# Reading a minibinder's interface with chloramphenicol acetyltransferase

Our starting design was a 65-residue minibinder that laid a helix and a strand against chloramphenicol acetyltransferase from Vagococcus. Nothing here was measured: all structures and binding effects were predicted by computation.

Target sequence: MTFNQINRQTWKRNKYFENYMASQTSFSMTVDIDITDLYEFLKEHHYKLYPALIFMTTKVVNNHIEFRTTFNSDNKLGYWSKMEPSYTIFDSASKEFYVRWLDECDSFKEFHKCYLEKQKIPYEKNSFSEEDMPENCFAISMIPWQSFTGFNLNINNNTNYLLPITTFGKYYMREDTRWLPVSIQVHHAVCDGYHASLFIEELQQLANNPQHLK

Starting binder: MSDFEKLLAQSAAAFQVLAQEKMRQRKKGKKIKAASIRQNEDGDIEFKAKLSDGSFILIKRPSIH

Predicted starting complex, target first:
């Protein structure tokens, strides 16, 4: 994985970037996606939904430079060649959300196996893991108790966080269709409504064609 | 489950705190080994992290009423 610095002097977006950074403009888009075919595939093959959503979201993010554009630890603007997912897991005993992360990979079967193995490790033991949280992580969350129709993260406190945040809600049935609420929040300095719409469209296409998870 | 649902919504909002802290600690040559988010008894959001040097961070944010 590499960090590709953007030359702001030649970057056509730079003027818009500066303006949106100054105004700290972030926005979100919330849409229900049809996961009927995805859900049936996962059920047939004994896969869990959340790791499939994490895997698919990571593929969409890695398809677009705009979702990988950020400041690195040296405060340089650029994009990572590859992003890794970080995600939340709720522990009902402690009532805490633990943050976990996995390496992106091409094989969902292998990704799902890694997800399950990491899920078996108590969080206290994960504190002694040999792997640190990678710098090139982006955020995924799930709110499995709420079928939200709108979800907005109003946590922008003068931050330079440019990476997307994806949140999944509780799926529900309407007639014969299984609907999953999904929200993406992006920073307008690096993403437009076009990119947020692309995210939703590509995620829906992956859900419609679950054979990519074989 | 009301407090539960509130905590879940706020946990998603805490990801920017995590991202900021990840970047800040990497500038100091430190990495995050573990992180968690919870709502304490006062309703405040607590972000906890263990760092690569064995030290810990606790960040609190007031609850929204």
């Amino acid at each position: 994985m590499t960090f590709n610095q953007i030359n702001r002097q030649t970057w056509k977006r730079n003027k818009y970037f500066e303006n949106y950074m100054a105004s700290q403009t972030s926005f979100s888009m919330t849409v229900d996606i049809d996961i009927t075919d995805l859900y049936e595939f996962l059920k047939e093959h004994h896969y869990k939904l959340y790791p499939a959503l994490i895997f698919m979201t990571t593929k969409v993010v890695n398809n677009h430079i705009e979702f990988r554009t950020t400041f690195n630890s040296d405060n340089k603007l650029g994009y990572w060649s590859k992003m890794e997912p970080s995600y939340t897991i709720f522990d009902s005993a402690s009532k805490e959300f633990y943050v976990r992360w996995l390496d992106e990979c091409d094989s969902f079967k292998e990704f799902h196996k890694c997800y399950l193995e990491k899920q078996k490790i108590p969080y206290e033991k994960n504190s002694f893991s040999e792997e640190d949280m990678p710098e090139n992580c982006f955020a995924i969350s799930m709110i499995p108790w709420q079928s939200f129709t709108g979800f907005n993260l109003n946590i922008n406190n003068n931050t330079n966080y440019l990476l997307p945040i994806t949140t999944f809600g509780k799926y529900y049935m309407r007639e014969d269709t299984r609907w999953l609420p999904v929200s993406i929040q992006v920073h307008h300095a690096v993403c437009d409504g076009y990119h947020a719409s692309l995210f939703i469209e590509e995620l829906q296409q992956l859900a419609n064609n679950p054979q990519h998870l074989k | 489950m009301s407090d539960f649902e509130k905590l879940l919504a706020q946990s998603a909002a805490a990801f920017q705190v995590l991202a900021q802290e990840k970047m800040r600690q990497r500038k100091k040559g430190k990495k995050i080994k573990a992180a968690s988010i919870r709502q304490n008894e006062d309703g405040d959001i607590e972000f906890k992290a263990k760092l690569s040097d064995g030290s810990f961070i606790l960040i609190k944010r007031p609850s929204i009423h």

Along the binder's helix, F4, L7, L8, F15 and L18 met a largely hydrophobic surface. Its first strand paired, backbone to backbone, with target F97 and V99. Binder R26, K33 and K48 added salt bridges to target E135, D132 and E96, respectively.

Every mutation was made in the binder, on the best design so far, which we'll call the parent.

## 1. L8F, S36G, K48A

Together, L8F, S36G and K48A were predicted to be strongly deleterious. The parent's L8 had rested against target I143, while its S36 and K48 made polar contacts with target E96. Crowding on the helix or losing those contacts could explain this, but no reliable pose emerged to tell us. The parent stayed.

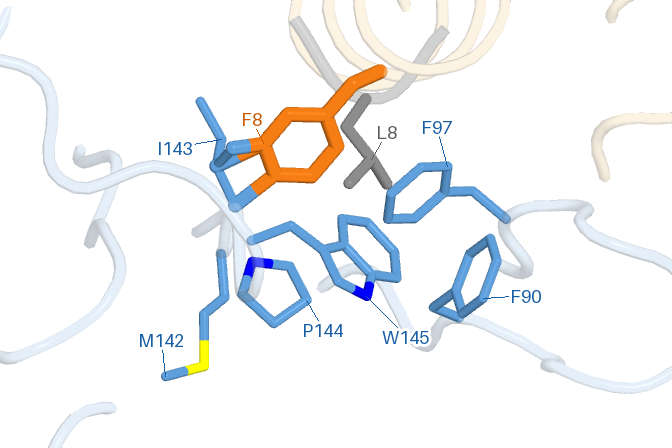
L8F near target F97, I143 and W145, with the old side chain gray, the new one orange and target residues blue. Here and below, any dashes link polar atoms that lie close in one sampled model; the text counts only contacts that most of the models share.

## 2. Q20E

With Q20E, predicted affinity rose, giving us a new parent. This helix glutamine had leaned on target T159, which the glutamate only grazed. That hardly explains a gain, though new contacts elsewhere, including binder L7 with target W145, may have contributed.

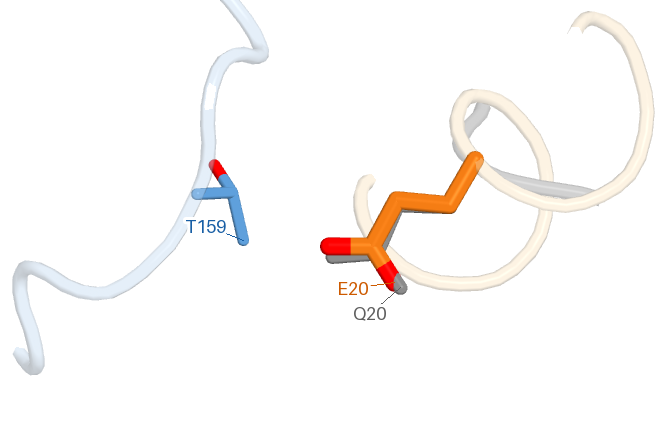
Q20E beside target T159.

## 3. K27H

K27H was expected to hurt, and was dropped. The helix lysine had touched target S73. Histidine is shorter and mostly uncharged, but this design could not be placed with confidence, so the cause remained unclear.

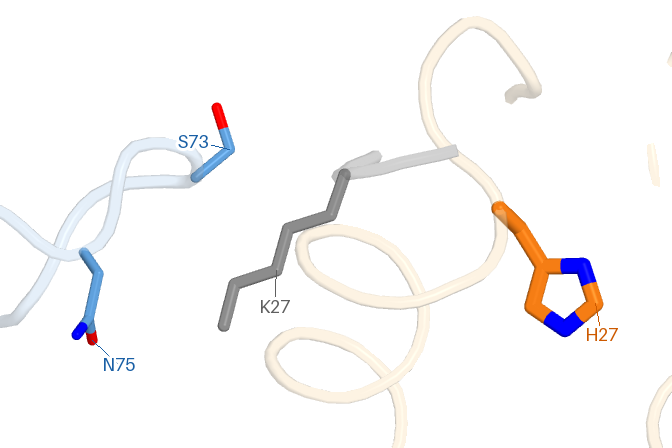
K27H, laid onto the parent's pose, near target S73 and N75.

## 4. A9V, K31R, A35W

For A9V, K31R and A35W, the predicted effect was negative, and the parent stood. Binder A9 had brushed target L153, and binder K31 had formed a salt bridge with target D132. Binder A35 had sat against target V99, their backbones hydrogen-bonded. Tryptophan might disturb that pairing, but the pose was uncertain and no mutation was tested alone.

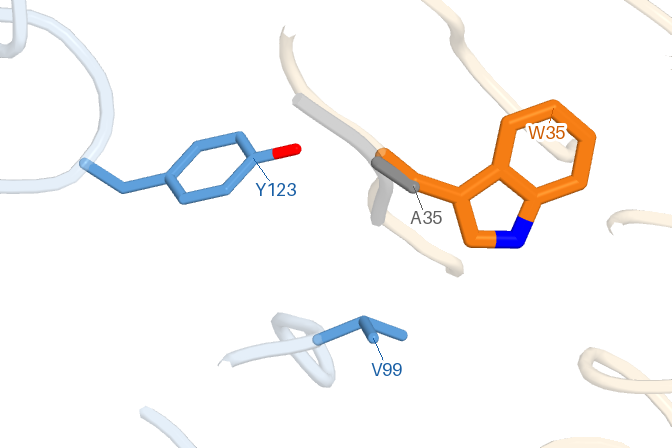
A35W near target V99 and Y123.

## 5. F15Y

F15Y was predicted to be harmful, and was not kept. Both rings reached from the helix to target T88, A139 and I140, and tyrosine added hydrogen bonds to the backbone of target S86 and I140. Why no benefit? Burying a hydroxyl means stripping away its water, a cost those bonds may not have repaid. Binder L18 also lost contact with target V99.

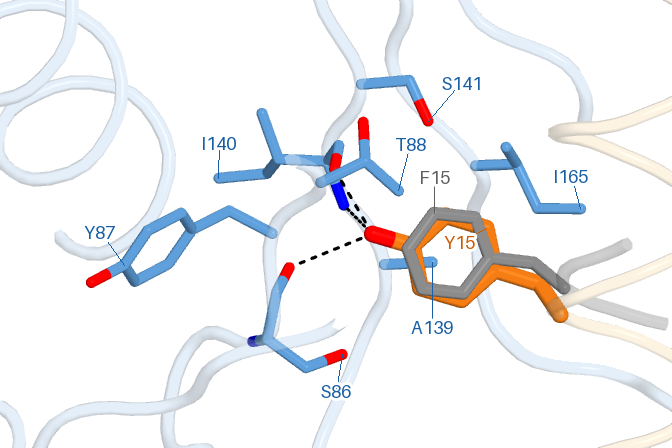
F15Y among target S86, T88, A139 and I140.

## 6. L8W, A34I, K48S

When L8W, A34I and K48S came together, predicted affinity fell sharply, so the parent remained. Binder L8 had nestled among target I143, F148, F151, L153 and T167, where tryptophan may not fit. Binder A34 had met target F128, and binder K48 had scarcely reached target E96. With combined mutations and no dependable pose, crowding was only a guess.

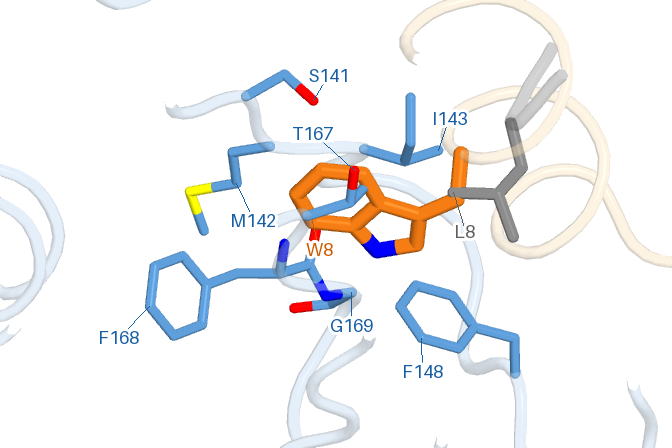
L8W, laid onto the parent's pose, near target I143, F148 and T167.

## 7. I32W

I32W was predicted to be very harmful, and was discarded. This loop isoleucine had held target M133 through both packing and a backbone hydrogen bond. A bulky indole may be incompatible with that close approach, although the variant gave no trustworthy pose.

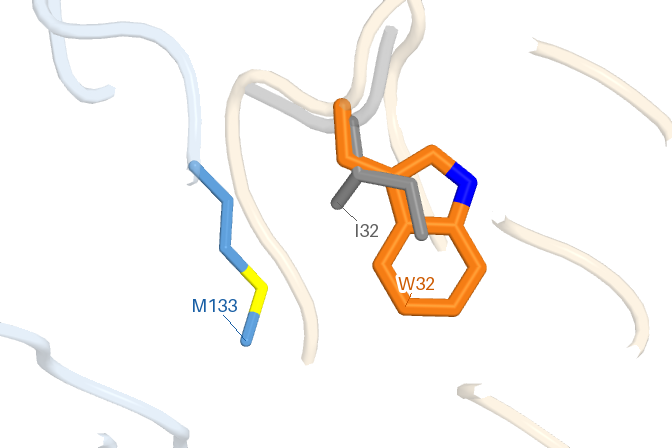
I32W beside target M133.

## 8. K33R

K33R was predicted to be beneficial, and was carried forward. On the first strand, arginine kept lysine's salt bridge to target D132 and traded a hydrogen bond to target E130's backbone for packing against that residue. Its broad, positively charged tip plausibly suited this acidic loop.

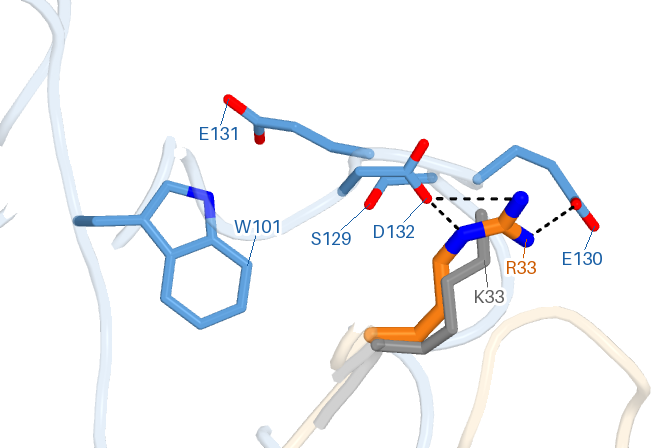
K33R beside target E130, E131 and D132.

## 9. A19H

Back on the helix, A19H was expected to help, and it joined the parent. Alanine and histidine both touched target Y161, but a ring may offer the tyrosine more surface. Elsewhere, binder M23 gained contact with target E135, while binder R26 lost contact with target S73.

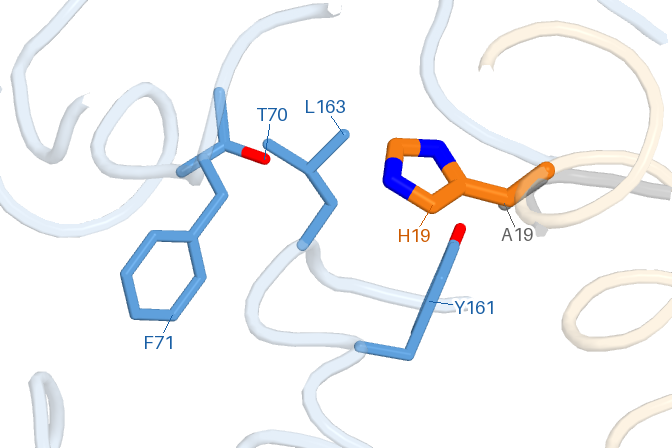
A19H near target F71, Y161 and L163.

## 10. F15L

F15L was predicted to be neutral, so phenylalanine stayed. Leucine retained target T88 and A139, exchanging target I140 and I165 for S141, while binder H19 gained a hydrogen bond to target S86. Alongside the tyrosine result, this suggested a site that preferred nonpolar side chains without requiring a ring.

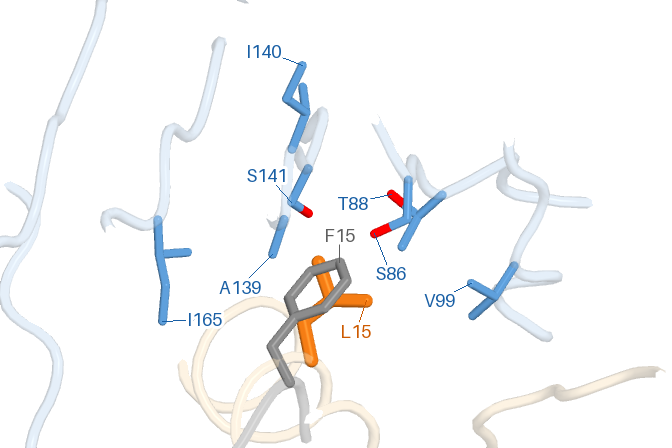
F15L among target T88, A139 and S141.

## 11. L18Y

With L18Y, predicted affinity fell steeply, and leucine was retained. It had fitted between the binder's helix and target V99 and M133. Tyrosine may have been too long or too polar there, though no credible pose was available to check.

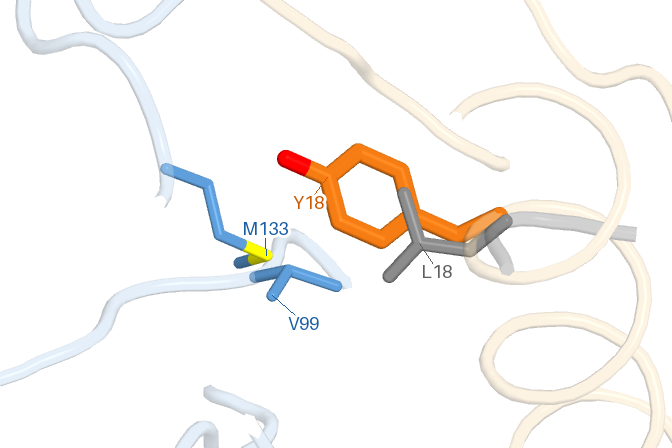
L18Y near target V99 and M133.

## 12. L8A, S11L, A34G

The predicted effect of L8A, S11L and A34G was positive, and all three entered the parent. Binder A8 kept contact with target T167 but lost target S183. At binder position 11, a hydrogen bond to target S141 gave way to hydrophobic contacts with target F97 and I143. Binder A34 had touched target S127, whereas glycine only skimmed target W101 and F128.

The pose also shifted, moving binder F4 from target Q146 and F148 onto target T30, T167 and F168. Redistributing bulk along the helix may have seated it better, but we cannot credit any single mutation.

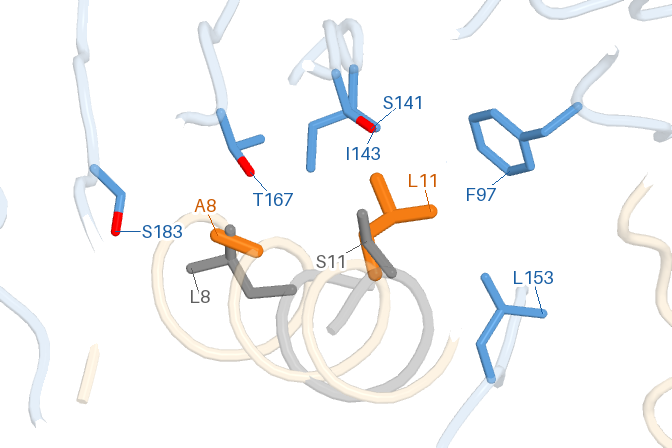
L8A and S11L near target F97, S141, I143 and T167.

## 13. M23L, S63K, I64L

M23L, S63K and I64L left predicted affinity about unchanged, and were not adopted. On the helix, L23 kept target S73 and added target N72. In the binder's tail, position 63 still hardly touched target N152. Binder L64 extended its contact from target N154 to L153 and N152, with a backbone hydrogen bond to the latter. These extra contacts brought no evident net gain.

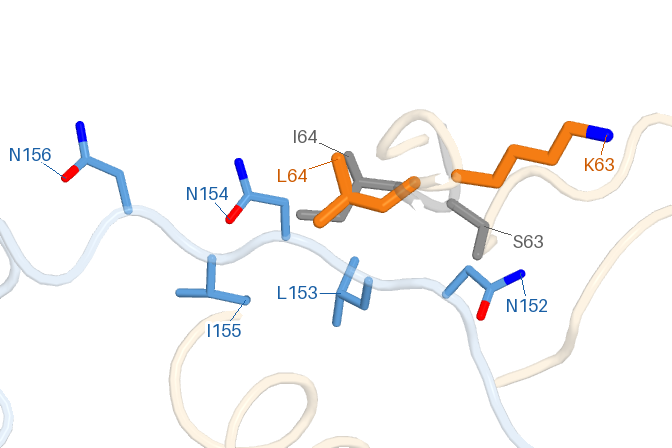
I64L and S63K near target N152, L153 and N154.

## 14. R26N

R26N was predicted to be harmless, though it did not replace the parent. The helix arginine had contacted target S73 and formed a salt bridge with target E135; asparagine scarcely reached either. Perhaps water competed well for these charges, leaving the bridge worth little.

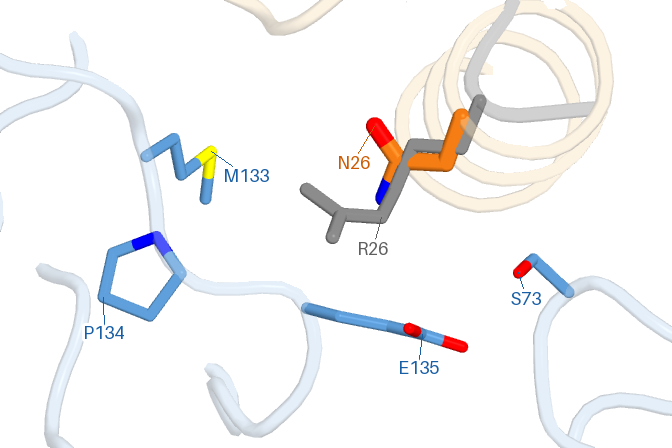
R26N near target S73 and E135.

## 15. F4E

F4E was predicted to be deleterious, and was set aside. The helix phenylalanine had filled a pocket including target I143, W145, F168 and V182. In a shifted pose, glutamate instead lay against target F90 and W145 and formed a salt bridge with target K95. That charge pair apparently could not replace a buried ring.

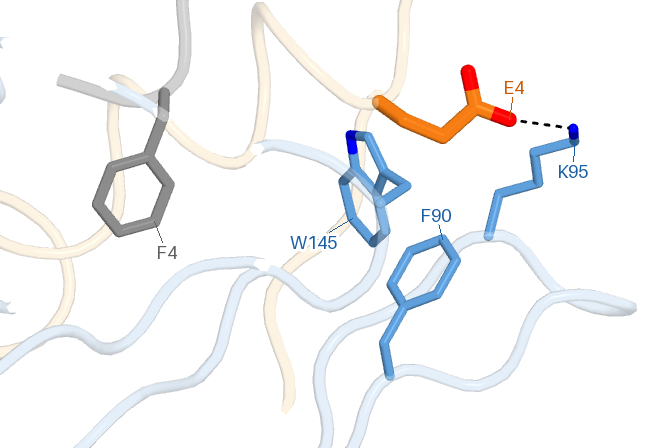
F4E near target F90, K95 and W145, with the old binder laid onto the new pose.

## 16. K50R

For K50R, the predicted effect was neutral, and the parent held. Both side chains reached from the second strand to target F128, so they seemed interchangeable there. Binder I64 gained a backbone hydrogen bond to target N152 without apparent benefit.

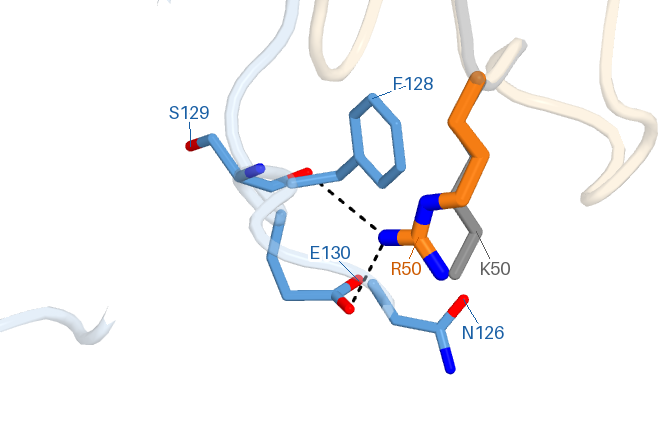
K50R near target N126 and F128.

## 17. D3N, L7A, R38E

D3N, L7A and R38E were together expected to hurt, and were not kept. Binder position 3 had no lasting target contact either way. Binder A7 still met target I143 and F148, with less hydrophobic bulk. Binder R38 had lain against target E96, where glutamate now brought like charges together. Repulsion, thinner packing or both may have been responsible.

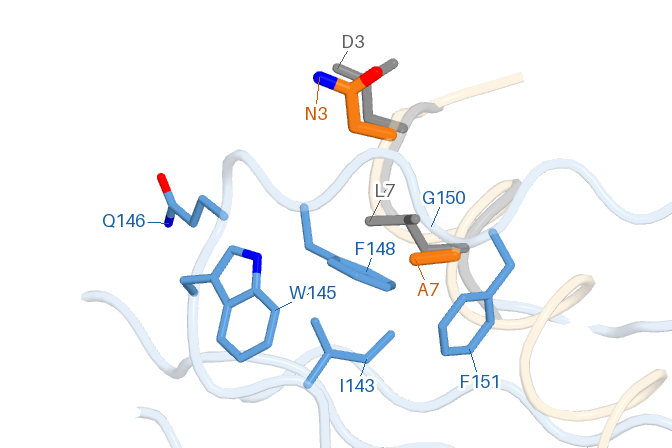
L7A and D3N, with target I143, W145 and F148.

## What this target wants from a binder

The best design was number 12, carrying L8A, S11L, A19H, Q20E, K33R and A34G. Its predicted binding was far better than the starting design's.

Final binder: MSDFEKLAAQLAAAFQVLHEEKMRQRKKGKKIRGASIRQNEDGDIEFKAKLSDGSFILIKRPSIH

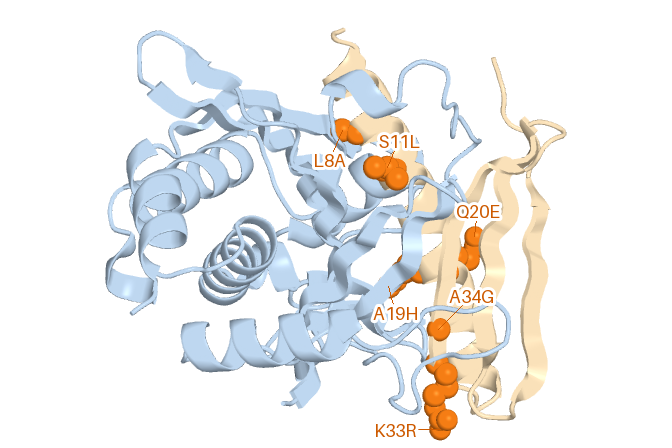
The final complex, with the target pale blue, the binder pale orange and side chains changed from the start as orange spheres.

The predictions favored a hydrophobic face on the binder's helix: a buried F4, phenylalanine or leucine at 15, and leucine at 18. A small residue at 8 and leucine at 11 were favored as a package with G34. H19 against target Y161 was also preferred, as was binder E20, for less clear reasons.

Beside the helix, the confidently modelled interface joined the backbones of binder I32, A35 and I37 to target M133, V99 and F97, respectively. Arginine was favored at binder position 33, facing target E130 and D132, whereas binder R26's salt bridge appeared dispensable.

The predictions disfavored a negative charge at binder position 4, a hydroxyl on the ring at 15, and large aromatics at 18 and 32. On the weaker evidence of combined mutations, they also argued against bulk at 8 and 35, and against an acid facing target E96. Overall, they favored well-fitted nonpolar side chains in the core over added polar bonds.